Q: The target is a cytochrome P450, with this sequence: MAEKDILGTASDDPVAAKWQVVRDMDANLIDKALVEAAYANPALRALFPLVSHGSLQFSRCTRFPWSQDLPSIFPYDGERHFRVRRLHEPRGSGREQIGGPVTADEAVELVASHLPAGCGPALDGTPDDLESLS

The starting binder is a nanobody: QVQLQESGGGLVQAGGSLRLSCAASGSTSSIYAYGWYRQAPGKEREQVAGILFKALTQYADSVKGRFTISRDNDTVYLQMNSLKPEDTAVYYCAAYSPTGGRGVSYKRYWGQGTQVTVSS

Backbone model:
Amino acid sequence: MAEKDILGTASDDPVAAKWQVVRDMDANLIDKALVEAAYANPALRALFPLVSHGSLQFSRCTRFPWSQDLPSIFPYDGERHFRVRRLHEPRGSGREQIGGPVTADEAVELVASHLPAGCGPALDGTPDDLESLS
Amino acid sequence: QVQLQESGGGLVQAGGSLRLSCAASGSTSSIYAYGWYRQAPGKEREQVAGILFKALTQYADSVKGRFTISRDNDTVYLQMNSLKPEDTAVYYCAAYSPTGGRGVSYKRYWGQGTQVTVSS
């Protein structure tokens, strides 16, 4: 079963380690108030954060290719406004757009309220390991 | 419906470089991620590098700073520098596409592999 220990490479708690990395990122890479709002939310803090092009994304597992089924928070128009989207969903499907423009706190709430049932804490593994738990 | 063909393997002296290529064909428009894996005799296949879409990457600790994954359309590359004898393995390309369902499901495709041998 994929829940058995995968030989560690960086830390004993890769989710906590990744949050520390993200919280320490330069403000040019990610809005700091957004990161702290997400970290303050217990459901999101339990997930694995990814930062890409100013967006804050979340995964149910710690290793490539990461899960693609959770909402992500994207900067909108620069001034602490955000859009919440599911990039894995087809454009125009009605499921890709969740909300925005919204504040950081509102974006965090939108993500948390749109998590699938039983989502979290993130598994130290790959999406295949999540499939095996079903 | 996706076929992957690796190339660029071979014999190289320690300290040398190789560039692997993986050409994807077939129903490739939905592929959102590619990976390189390797398997040495008697060992389990292990991830070496992955690339999500065009930019978000992850590397095995043993290759960080020496290997670089990149993608150009339906071709993915692994640039391998400062090669060591312990990098000797069959290298496999993998591609990931959605299954159309919700959740974390994906379809993963494998190439047939290309041998890399690093002599001391």

How does it sit on the target?

A: All structures and binding changes here come from computer prediction, not laboratory measurement. Numbering runs sequentially along each chain, without an antibody scheme.

The binder's A33, Q47, Q58 and Y96 gather around target F64. In CDR2, L52 and Q58 lie against target W66, and L56 meets target L50. In CDR3, R108 forms a salt bridge with target D128.

Q: The first step swaps binder G35, which grazes target F64, and Y96, which rests on target F64 and P65. Does the G35F, Y96F variant hold on more tightly?

A: Seemingly not; its predicted grip loosens greatly. No reliable pose emerges. A ring replacing glycine may crowd target F64, but the lost tyrosine hydroxyl could also matter.

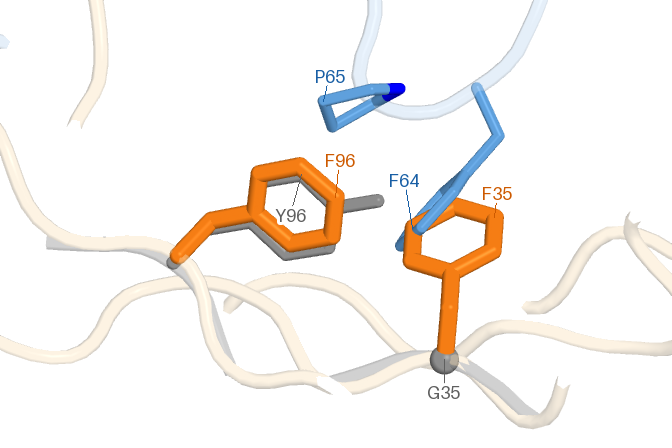
G35F and Y96F laid onto the earlier pose near target F64 and P65, with old side chains gray, new ones orange and target residues blue. The close-ups each come from a single predicted structure, whose polar contacts are dashed; a bond that most other predictions lack is treated as absent in the text.

Q: Binder F53 brushes target Q68, while L56 leans on target L50. Is F53L with L56R harmful or helpful to the complex?

A: Very harmful, the prediction says. The binder's placement becomes uncertain. Arginine may be too long for this spot, though neither swap is tested alone.

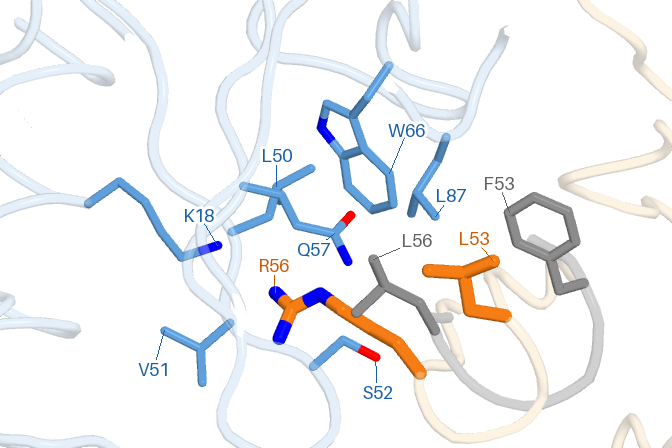
L56R and F53L, with target residues including K18, L50 and W66.

Q: Binder Q58 touches target F64 and W66 and hydrogen bonds to the F64 backbone; binder V104 contacts target S67, L130 and E131. Does Q58D with V104G weaken or strengthen the association?

A: It is predicted to do neither. Binder D58 keeps only target W66, and G104 makes just glancing contacts. Binder S105 loses a backbone hydrogen bond to target E131 while binder G103 gains one to target D69, so the loop may compensate by rearranging.

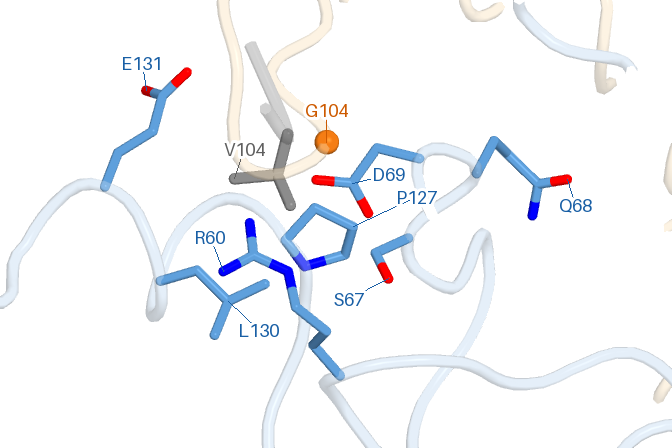
V104G, with target residues including S67, D69 and E131.

Q: Binder G103 barely reaches target D69, and V104 again starts against target S67, L130 and E131. Does G103K with V104W tighten the hold?

A: Seemingly not; the modelled grip stays similar. Binder W104 lies on target R60, S67, P127 and L130, and K103 meets target D69. However, the lysine nears positively charged target R95, and binder S105 loses its backbone bond to target E131, perhaps cancelling any gain.

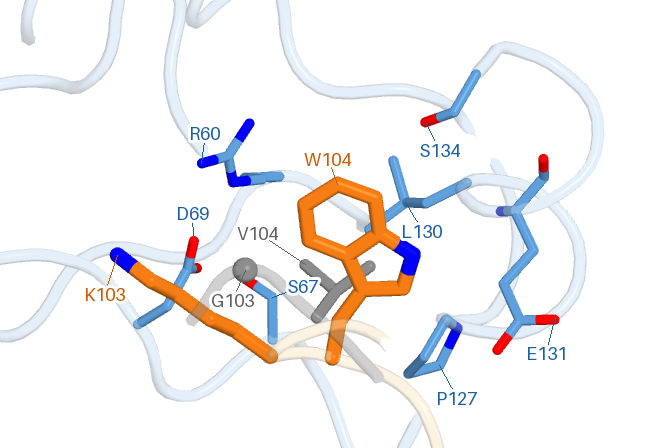
V104W and G103K, with target residues including R60, D69 and L130.

Q: Binder G50 skims target F64, and Y96 presses on target F64 and P65. Does G50I with Y96F harm or help?

A: It does great harm to predicted binding, leaving no trustworthy pose. Crowding of target F64 is plausible, but this pair cannot separate the isoleucine's effect from the phenylalanine's.

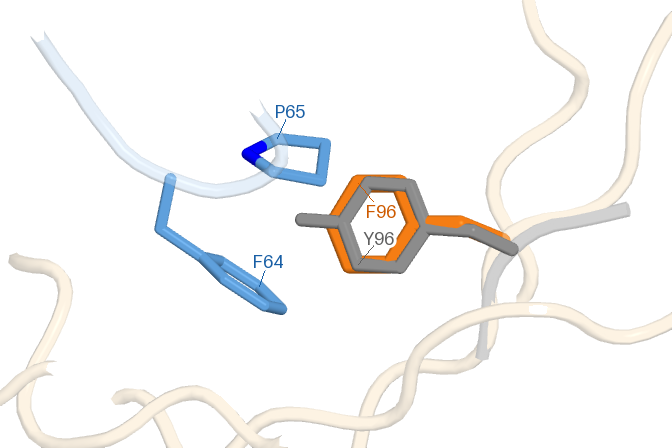
Y96F laid onto the earlier pose beside target F64 and P65.

Q: Binder Q58 has its backbone bond to target F64 and contact with W66. Does Q58I alone weaken or strengthen the association?

A: Neither, as computed. Isoleucine still lies against both target rings without the hydrogen bond, which suggests that bond is dispensable.

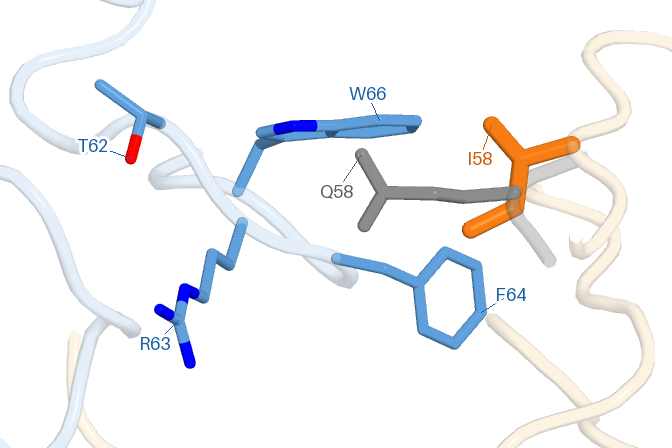
Q58I beside target T62, R63, F64 and W66.

Q: Does Q58E, making that same glutamine acidic, give a tighter hold?

A: Apparently not; the predicted grip is much the same. Glutamate retains only target W66, so the position seems fairly tolerant.

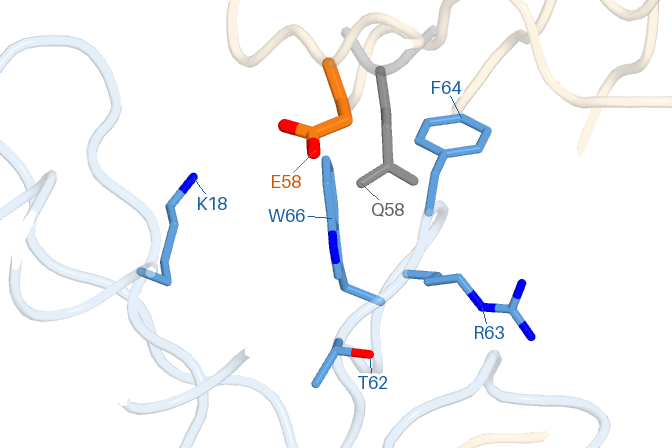
Q58E beside target K18, T62, R63, F64 and W66.

Q: G35K and Q58A replace a glycine just touching target F64 and the glutamine spanning F64 and W66. Harmful or helpful?

A: Harmful, by prediction, with no dependable pose to inspect. Since other swaps at binder position 58 are tolerated, lysine beside the target's aromatic ring is the likelier cause, though unproven.

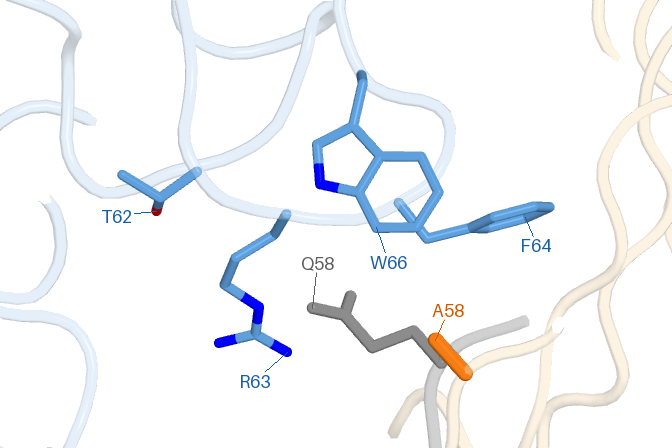
Q58A laid onto the earlier pose near target R63, F64 and W66.

Q: Does G35S with L56T, changing the binder's light touch on target F64 and its contact with L50, weaken or strengthen the association?

A: It weakens the modelled association, so the starting sequence remains the working design. Binder S35 now presses on target F64, T56 meets target W66 instead of L50, and the pose shifts. Either swap could drive that movement.

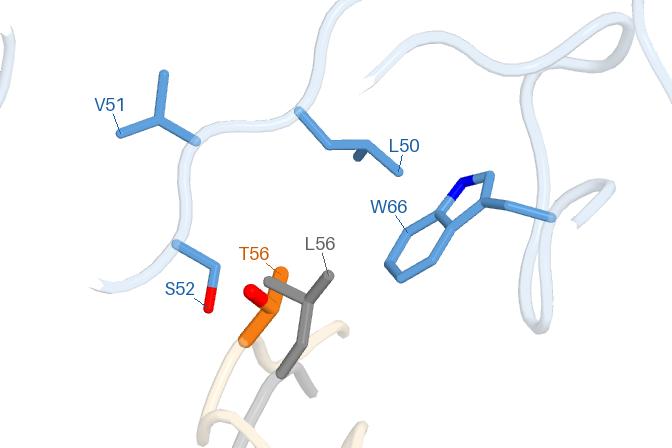
L56T beside target L50, V51, S52 and W66.

Q: Binder L56 rests on target L50. Does the L56N variant hold on more tightly?

A: Seemingly yes; predicted binding improves, and L56N enters the working design. Asparagine keeps target L50, adds W66, and hydrogen bonds to target K18 and the V51 backbone. Its amide probably has a reach and geometry for these partners that threonine and arginine lack.

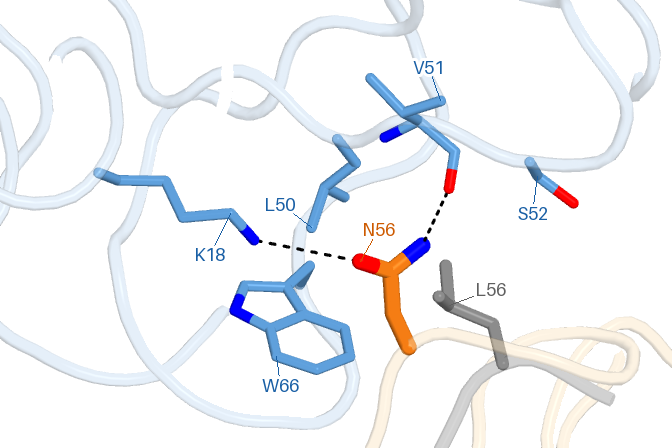
L56N beside target K18, L50, V51, S52 and W66.

Q: Binder G50 hardly touches target F64. Is G50S harmful or helpful to this new working design?

A: Severely harmful in the prediction, which finds no convincing pose. Even a small side chain appears to be too much here, consistent with the earlier pair containing G50I. Glycine may leave necessary room for target F64.

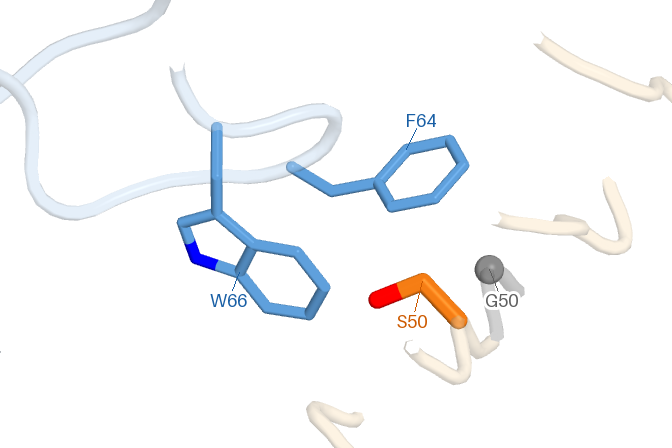
G50S beside target F64 and W66.

Q: Binder Y96 sits against target F64 and P65. Does Y96W weaken or strengthen the association?

A: It is expected to weaken it. Tryptophan keeps both partners, but binder Y32, V104 and Y106 lose contact with target H88, S67 and P65, respectively. The larger ring may nudge the surrounding loops out of place.

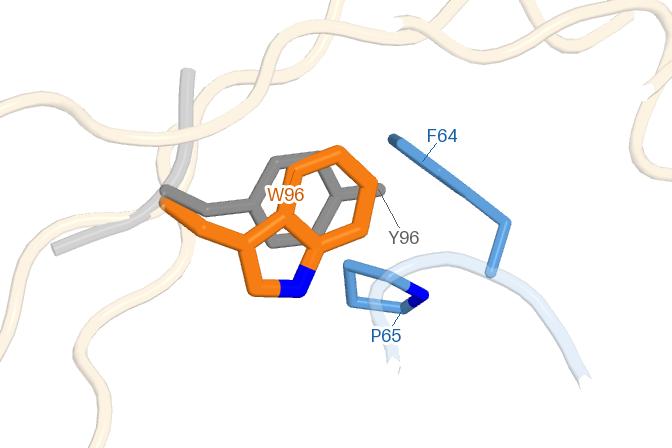
Y96W beside target F64 and P65.

Q: Binder N56 touches target L50 and W66 and bonds to K18 and V51. Does N56I grip more tightly?

A: Seemingly not; the computed grip loosens, and N56 stays. Isoleucine contacts target L50, V51, S52 and W66 but loses both hydrogen bonds, while binder V104 leaves target P127. Nonpolar packing apparently cannot replace those polar links.

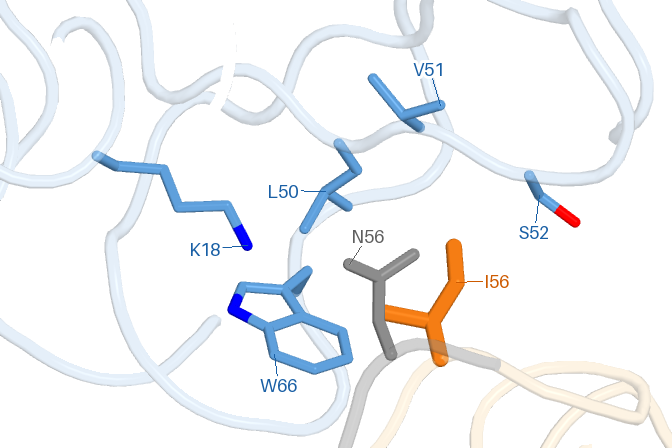
N56I beside target K18, L50, V51, S52 and W66.

Q: Binder Q58 still spans target F64 and W66, and P98 lies on target H88. Is Q58D with P98V harmful or helpful?

A: Helpful, as modelled, and both join the working design. Binder D58 keeps both target rings without the backbone bond, and V98 keeps target H88. Binder Y32 trades target H88 for P65 and a hydrogen bond to the W66 backbone. Binder L52 gains target Q68, while V104 loses target S67 and P127. Removing proline may let the loops resettle, but neither swap is isolated.

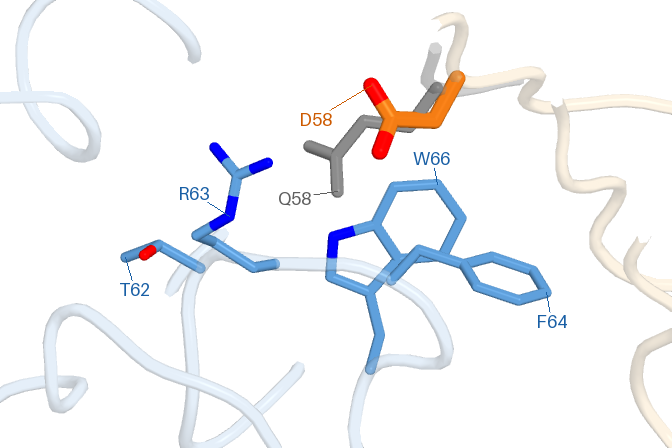
Q58D beside target T62, R63, F64 and W66.

Q: Binder Y34 makes only faint contact with target F64. Does Y34M weaken or strengthen the association?

A: It strengthens the predicted association and is kept. Methionine's contact is equally faint, so it does not explain the gain. Binder A33, Y37 and D58 pick up target P65, F64 and R63, respectively, while N56 loses target W66. The effect is probably indirect, through repacking within the nanobody.

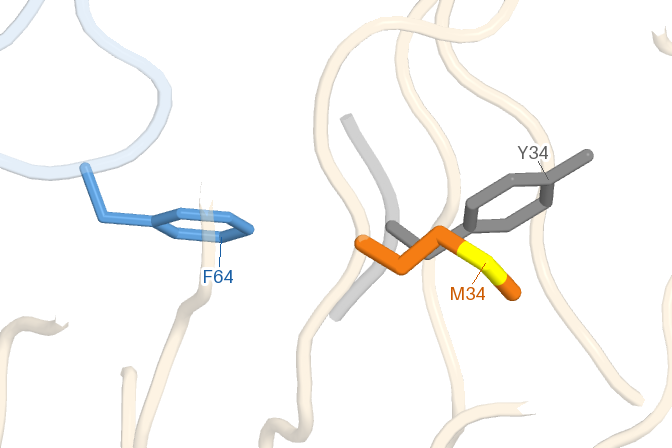
Y34M beside target F64.

Q: Which design comes out best overall?

A: The one carrying Y34M, L56N, Q58D and P98V. It is predicted to bind far better than the start, with a confidently modelled interface.

Its sequence is: QVQLQESGGGLVQAGGSLRLSCAASGSTSSIYAMGWYRQAPGKEREQVAGILFKANTDYADSVKGRFTISRDNDTVYLQMNSLKPEDTAVYYCAAYSVTGGRGVSYKRYWGQGTQVTVSS

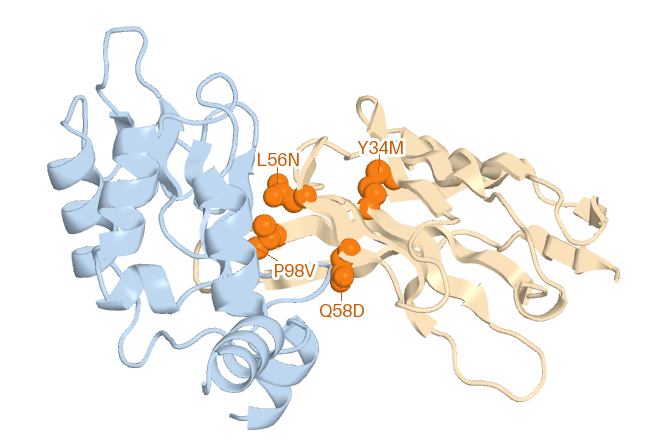
The final complex, with the target pale blue, the binder pale orange and side chains changed from the start as orange spheres.

Q: What does this target want from a binder?

A: The predictions favor a snug pocket for target F64, lined by binder A33, Y37, Q47 and Y96, with glycine retained at 35 and 50. Nearby, they favor methionine at binder position 34, and Y32 and L52 against the target stretch from P65 to Q68.

Polar contacts surround this core. Binder position 56 does best with asparagine, bonding to target K18 and V51. Position 58 is more forgiving; aspartate, introduced alongside V98, ends up with a salt bridge to target R63 and a bond to the F64 backbone. In CDR3, Y106 bonds to target D69 and R108 pairs with target D128, while 103 and 104 tolerate change without evident gain.

The predictions argue against adding a side chain at binder position 50, and probably at 35, enlarging Y96 to tryptophan, or giving up the hydrogen bonds at 56 for hydrophobic contact.